# Nanobody variants against an ASCH domain-containing protein

The target was an ASCH domain-containing protein from Rhodobacterales.

Target sequence: MVAYNFLPEFSAAIQAGEKWSTIRPNGKRAHARAGQELQLYTGMRSPRCALLLRVPCAAAMPIEIHRDAAYVNGERRDNPAYFETLAAMEGFANFGNMQAWFDRRYGLPVLDFTQIKWAWATRIEGDAA

Starting nanobody, numbered sequentially along the chain: EVQLLESGGGEVQPGGSLRLSCAASGSTSSYYEDSWYRQAPGKQREWVSTILDGGETFYAESVKGRFTISRDNAKNTLYLQMSSLRAEDTAVYYCARLVVIYGPGVKLKLYWGQGTLVTVKP

Here is the predicted structure of the unmutated complex.
Amino acid sequence: MVAYNFLPEFSAAIQAGEKWSTIRPNGKRAHARAGQELQLYTGMRSPRCALLLRVPCAAAMPIEIHRDAAYVNGERRDNPAYFETLAAMEGFANFGNMQAWFDRRYGLPVLDFTQIKWAWATRIEGDAA
Amino acid sequence: EVQLLESGGGEVQPGGSLRLSCAASGSTSSYYEDSWYRQAPGKQREWVSTILDGGETFYAESVKGRFTISRDNAKNTLYLQMSSLRAEDTAVYYCARLVVIYGPGVKLKLYWGQGTLVTVKP
């Protein structure tokens, strides 16, 4: 079981199934691996701590974000369609917004990061039987 | 509009093998990710395996080493090769496809098949 904290601004998108990956710097603790349960929180280490979602990790891969490309599992991606898909998975309106957010927070390029994707582990209620 | 149709389910003895197929049809997207899920009677649906747009594969711990996900893009068909089957693998297996919907903003949509039953007899 691996826990990740999110800024409140991502809470609604996570719970609505509109954001289903996060890109985090590597540190002393290993990130989740596929098959492990994720617990997604907001407000960790505060009285307002809330569990947003409990889901399996579906993928975890090394990622770099550059101004004109991303490298996923070491492979360069510079296709605009991929960039917009990545931004959507991360909960941003477009790739430019995502790049600006990461640039402001970490400085581009971001290196030595991991993308953690989660699966919707349970059926969304009301799906076909 | 994506439609998914699973096939290949059936009865099998413990230790046996089956290959599930999921034929996709409808609107195509420039990006999609495919998964298998399963649901045993009275249980919640459980993630089994995912294949990403770039071909990377991932597995739940309970099936790693026994199941193999693959995709034939020319046939627009997803597969799950199941080996060393056990009683706990008995479930309805669903394929799912995550696609990107382009517009003013980019959105994600998850499509589901109707399922195929796999029964592993004791």

All structures and effects on binding described here were computed, not measured.

## 1. Leu52 to Ile

With Leu52 swapped to Ile, the nanobody was predicted to bind less strongly than the starting design, which remained the reference. Both side chains at this CDR2 position lay against target Met61. Nearby, binder Glu56 lost its contact with Met61, while binder Asp53 gained a salt bridge to target Arg77. Isoleucine branches closer to the backbone and may have fitted the loop less well.

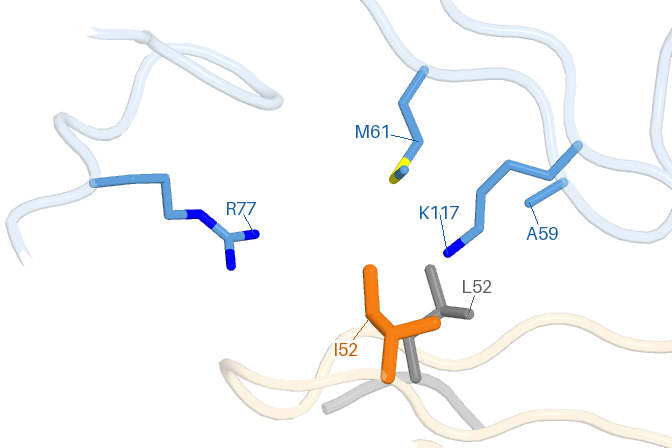
Leu52 to Ile, with the old side chain in gray, the new one in orange, and target Ala59, Met61, Arg77 and Lys117 in blue. These views use one predicted model apiece and draw its polar contacts as dashes; a bond that most other predictions lack is treated as absent in the text.

## 2. Phe58 to Glu

The verdict on Phe58 to Glu was a large predicted loss. In the reference, this CDR2 ring covered target Ala34, Ala58, Ala59 and Met61, whereas the mutant could not be placed reliably on the target. Such a nonpolar patch would probably offer a carboxylate little in return for shedding its water.

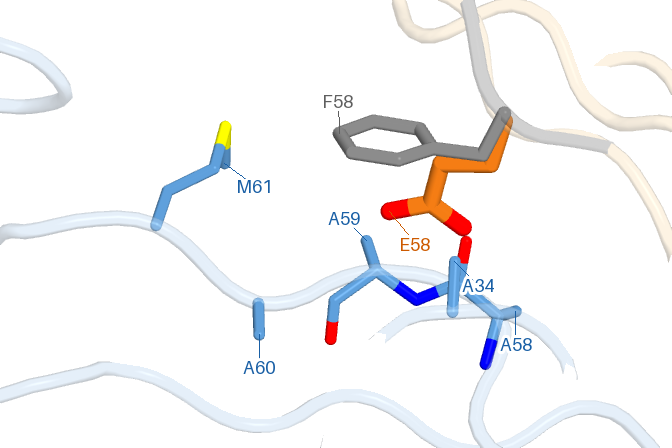
Phe58 to Glu, laid onto the reference pose, with target Ala34, Ala58, Ala59 and Met61.

## 3. Tyr31 to Asp

Relative to the reference, Tyr31 to Asp was predicted to strongly disfavor complex formation. The CDR1 tyrosine had rested on Tyr82, Thr85 and Met89 along a target helix, and without it no dependable binding mode emerged. Aspartate was presumably too short and too polar to cover that surface.

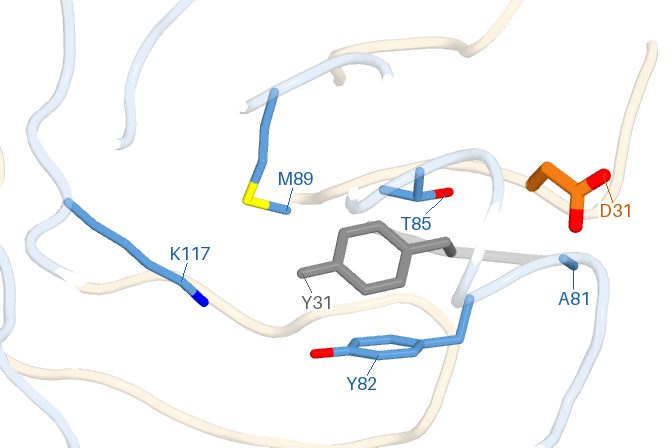
Tyr31 to Asp beside target Tyr82, Thr85, Met89 and Lys117.

## 4. Phe58 to Arg

Changing Phe58 to Arg gave a nanobody expected to bind far less strongly. The ring's contacts with the target alanines and Met61 gave way to an uncertain arrangement of the chains. Arginine is large and has a flat tip, but its charge and flexibility probably made it a poor substitute.

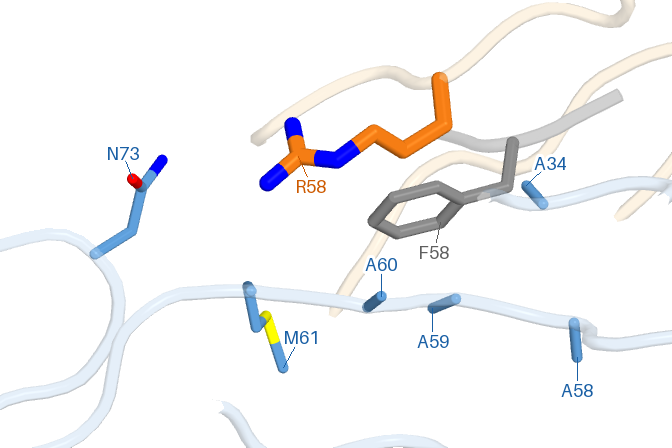
Phe58 to Arg with target Ala34, Ala58, Ala59, Met61 and Asn73.

## 5. Glu56 to Met

Glu56 to Met came out as a large predicted loss. The CDR2 glutamate had touched target Met61 and formed a salt bridge with Arg77. Methionine kept the Met61 contact and reached target Asn73, but could not pair with the arginine.

Elsewhere, binder Tyr37 gained a hydrogen bond to the backbone of target Ala121, and binder Ala96 met target Trp120. These additions did not compensate, suggesting that the negative charge mattered more.

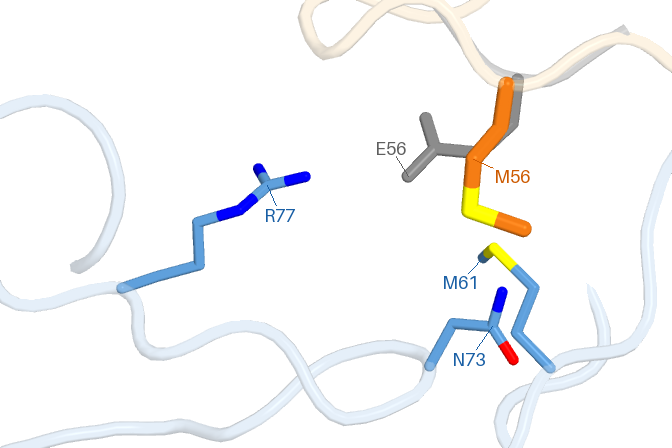
Glu56 to Met near target Met61, Asn73 and Arg77.

## 6. Leu52 to Gln

Against the reference, Leu52 to Gln made the modelled complex much less favorable. Leucine had leaned on target Met61, but the mutant had no trustworthy placement. Since glutamine is of broadly similar size, its polar amide was the likelier problem.

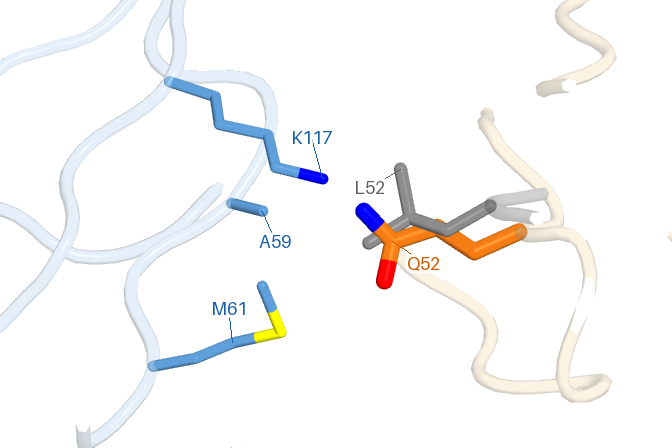
Leu52 to Gln with target Ala59, Met61 and Lys117.

## 7. Phe58 to Val

With Phe58 swapped to Val, predicted binding was far weaker. The model could not settle how the chains met, so no new contacts could be read. Valine preserved the nonpolar character but was probably too small to span the target from Ala34 to Met61.

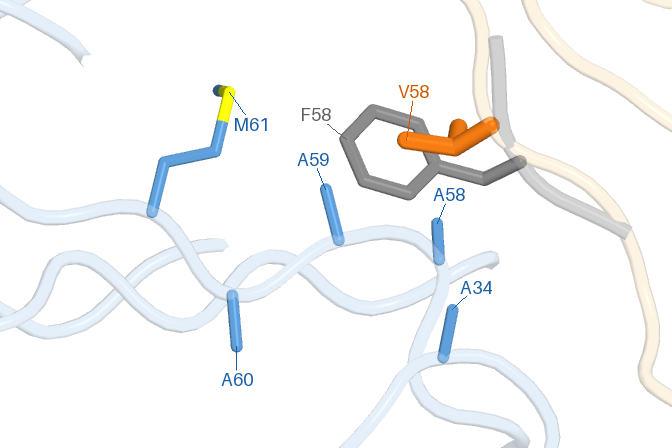
Phe58 to Val beside target Ala34 and Ala58 through Met61.

## 8. Phe58 to Met

For Phe58 to Met, the computed verdict was a heavy loss. Methionine is longer than valine, yet it too left the binding mode unresolved. Its flexible chain apparently could not replace the broad, rigid face that phenylalanine had laid on the target alanines.

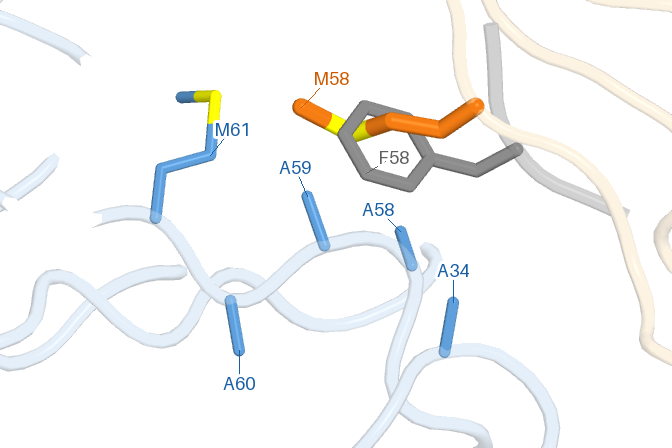
Phe58 to Met with target Ala34 and Ala58 through Met61.

## 9. Phe58 to Ile

Compared with the reference, Phe58 to Ile was predicted to work strongly against complex formation. Again there was no reliable geometry to inspect. A compact, branched side chain probably covered too little of the alanine patch, whose short methyl groups cannot reach out to fill a gap.

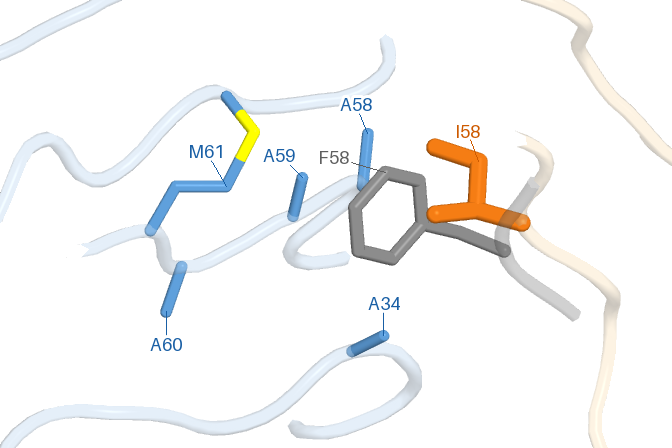
Phe58 to Ile near target Ala34 and Ala58 through Met61.

## 10. Glu56 to Asp

After changing Glu56 to Asp, the nanobody was expected to bind about as strongly as before, and the swap was not kept. Aspartate still touched target Met61 and hydrogen-bonded to Asn73, while binder Asp53 took over the salt bridge to target Arg77. Taken with the methionine mutant, this suggested that an acidic residue here mattered more than the exact pairing.

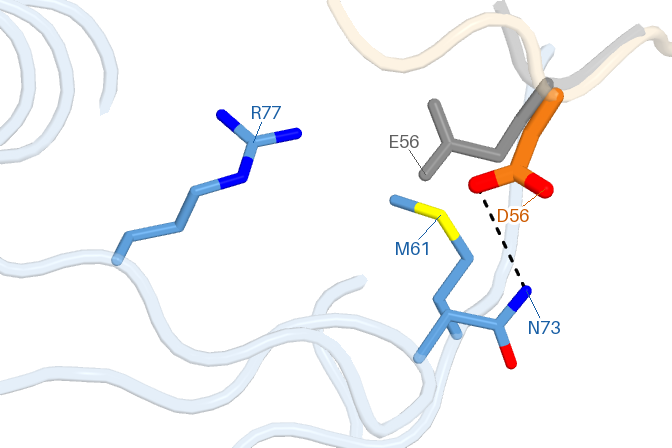
Glu56 to Asp with target Met61, Asn73 and Arg77.

## 11. Leu52 to Asp

Leu52 to Asp registered a large predicted loss. The mutant found no convincing position on the target. As with glutamine, the likely cost was putting a polar group where leucine had met target Met61, even with the target's positive Arg77 and Lys117 nearby.

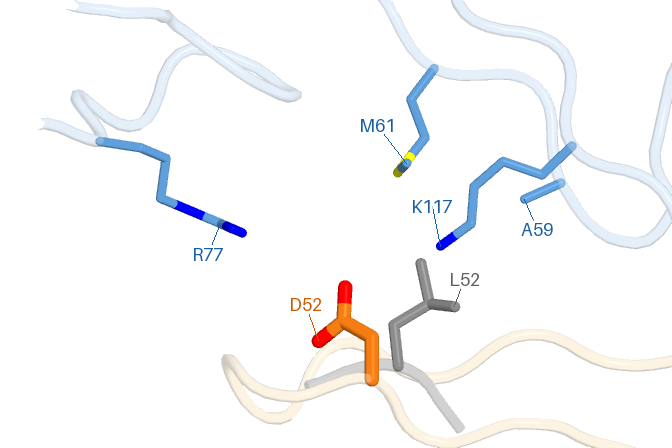
Leu52 to Asp beside target Ala59, Met61, Arg77 and Lys117.

## 12. Tyr102 to Asn

Relative to the reference, Tyr102 to Asn left predicted complex formation essentially unaffected, and the tyrosine stayed. This CDR3 ring had only grazed target Ala81, Glu84 and Thr85, and asparagine made no consistent contact. There was apparently little to lose here.

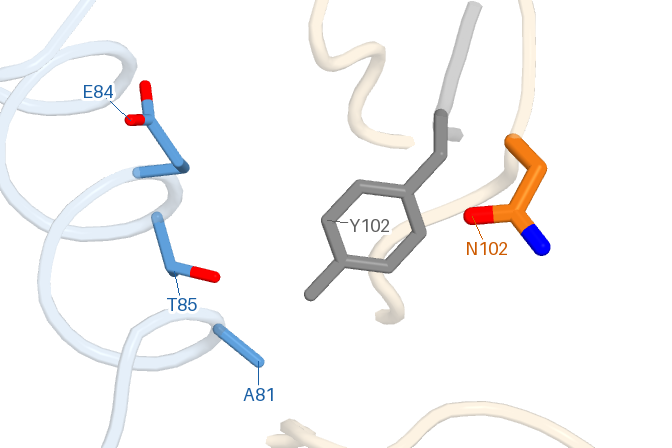
Tyr102 to Asn with target Ala81, Glu84 and Thr85.

## 13. Phe58 to Leu

With Phe58 swapped to Leu, the nanobody was predicted to bind far less strongly. No well-defined complex replaced the one in which the ring had covered the target alanines and Met61. Leucine thus joined valine, methionine and isoleucine in suggesting that this patch needed the ring's size or shape as well as its hydrophobicity.

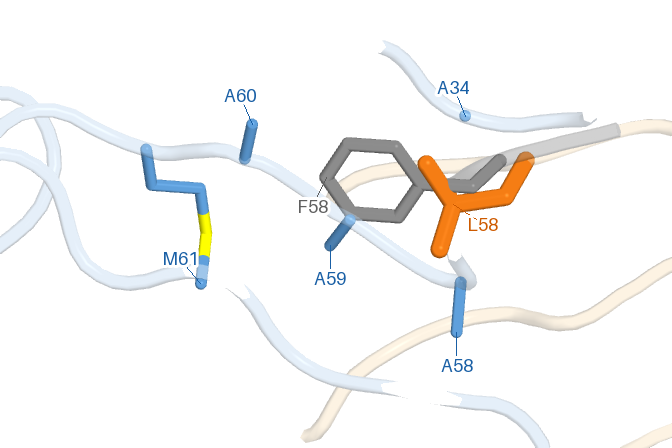
Phe58 to Leu beside target Ala34 and Ala58 through Met61.

## 14. Tyr59 to Gln

The computed verdict on Tyr59 to Gln was neutral, and the reference stood. Both residues at this CDR2 position merely brushed target Ala34 and Gly35, which probably explained the tolerance. Binder Leu108 also lost its contact with target Trp20, at no evident cost.

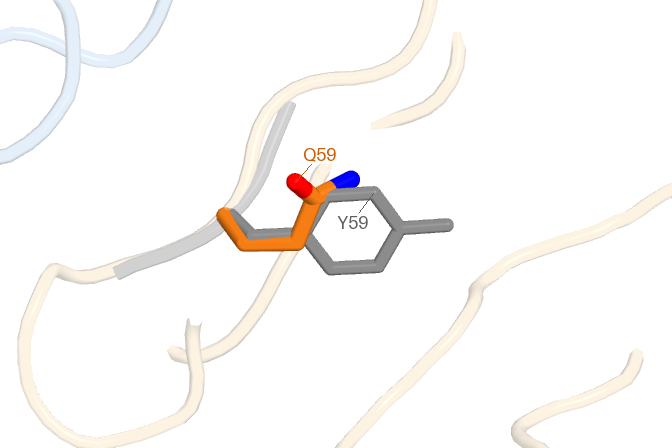
Tyr59 to Gln, with no target residue close enough to be drawn.

## 15. Leu108 to Phe

Against the reference, Leu108 to Phe was predicted to favor complex formation, and this mutant became the new reference. The CDR3 leucine had sat against target Trp20, Ala88 and Met89. Phenylalanine kept those partners and added Thr85, so the larger ring probably filled the space between the tryptophan and the helix more completely.

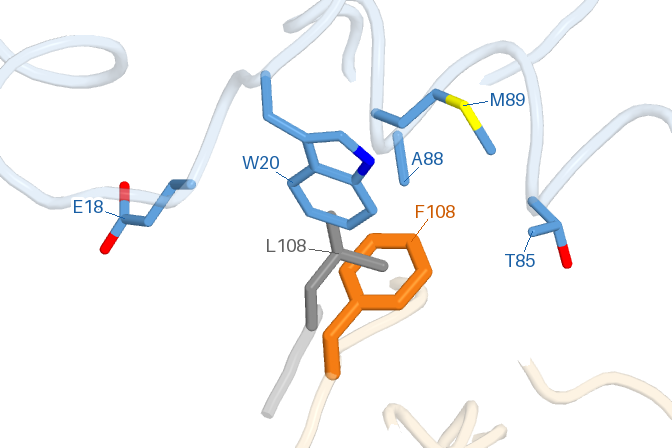
Leu108 to Phe with target Trp20, Thr85, Ala88 and Met89.

## 16. Phe58 to Ile, with Phe108 present

When Phe58 to Ile was made in the new reference, predicted binding was far weaker, and Phe58 was retained. This time the contacts could be read. Isoleucine still touched target Ala34, Ala58 and Ala59 but missed Met61, which binder Glu56 also released. Binder Glu33 gained a contact with target Trp20 without making up the difference. The ring's value seemed to lie partly in reaching the alanines and methionine together.

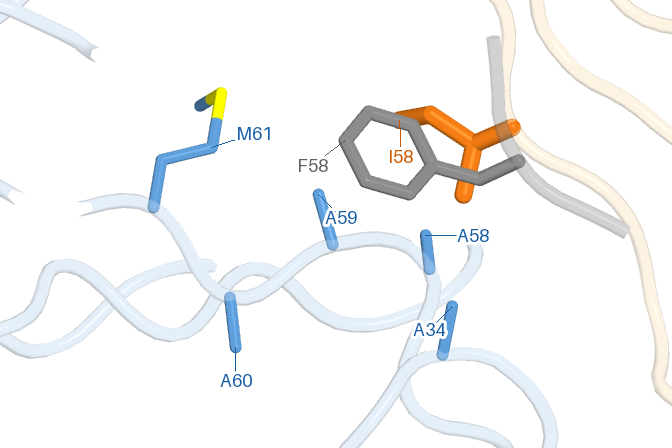
Phe58 to Ile with target Ala34, Ala58, Ala59 and Met61.

## 17. Val100 to Ala

Val100 to Ala came out as a predicted gain and was carried forward alongside Phe108. The CDR3 valine had pressed on target Thr85. Alanine hardly reached it, while binder Val106 now made contact there. Trimming the side chain may have let the loop settle against the helix, although this exchange of contacts did not by itself explain the gain.

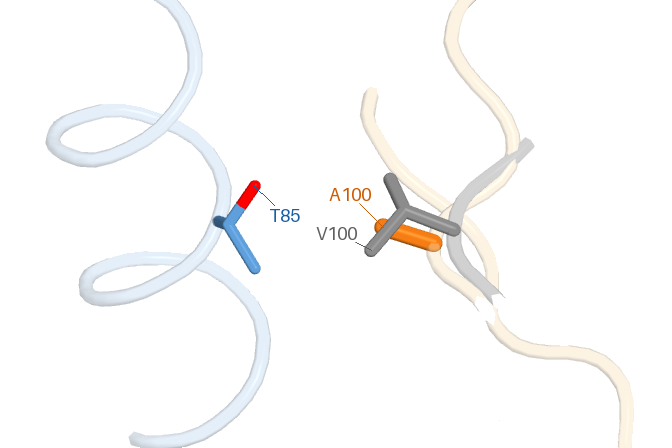
Val100 to Ala beside target Thr85.

## What this target wants from a binder

The best design combined Leu108 to Phe with Val100 to Ala. It ranked far above the start in the predictions, and its interface was modelled with confidence.

Final sequence: EVQLLESGGGEVQPGGSLRLSCAASGSTSSYYEDSWYRQAPGKQREWVSTILDGGETFYAESVKGRFTISRDNAKNTLYLQMSSLRAEDTAVYYCARLVAIYGPGVKFKLYWGQGTLVTVKP

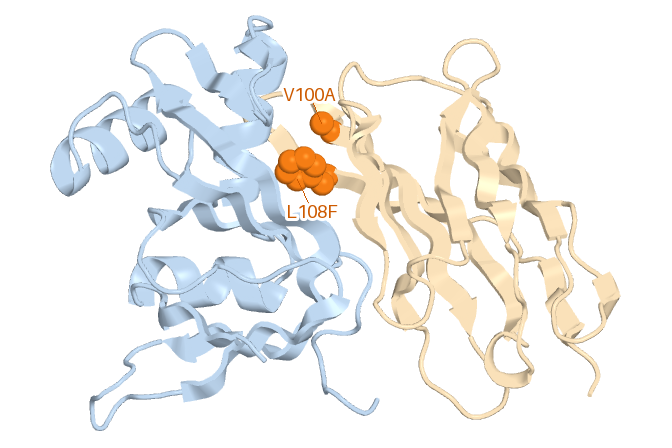
The whole final complex, with the target in pale blue, the binder in pale orange and the side chains that differ from the start as orange spheres.

On the target's strand surface, the predictions favored binder Phe58 across the alanines and Met61, with Leu52 also meeting that methionine. They preferred glutamate or aspartate to methionine at binder position 56. The reason was less certain than a single ion pair, since in the final model binder Asp53 held target Arg77, while Glu56 lay near the like-charged target Glu75.

Along the target helix, they favored aromatic rings at binder positions 31 and 108 and a small residue at 100. In the final model, binder Glu33 also paired with target Lys117, and binder Tyr37, Trp47, Leu98 and Leu110 lined the target loop from Ala119 to Ala121, though none of these was varied. Binder positions 59 and 102 each tolerated an amide in the starting design, but Tyr102 hydrogen-bonded to target Thr85 in the final one and might be less dispensable there.

The swaps to avoid, by these predictions, were aliphatic or charged replacements for Phe58, polar residues or isoleucine in place of Leu52, aspartate in place of Tyr31, and loss of the acid at position 56.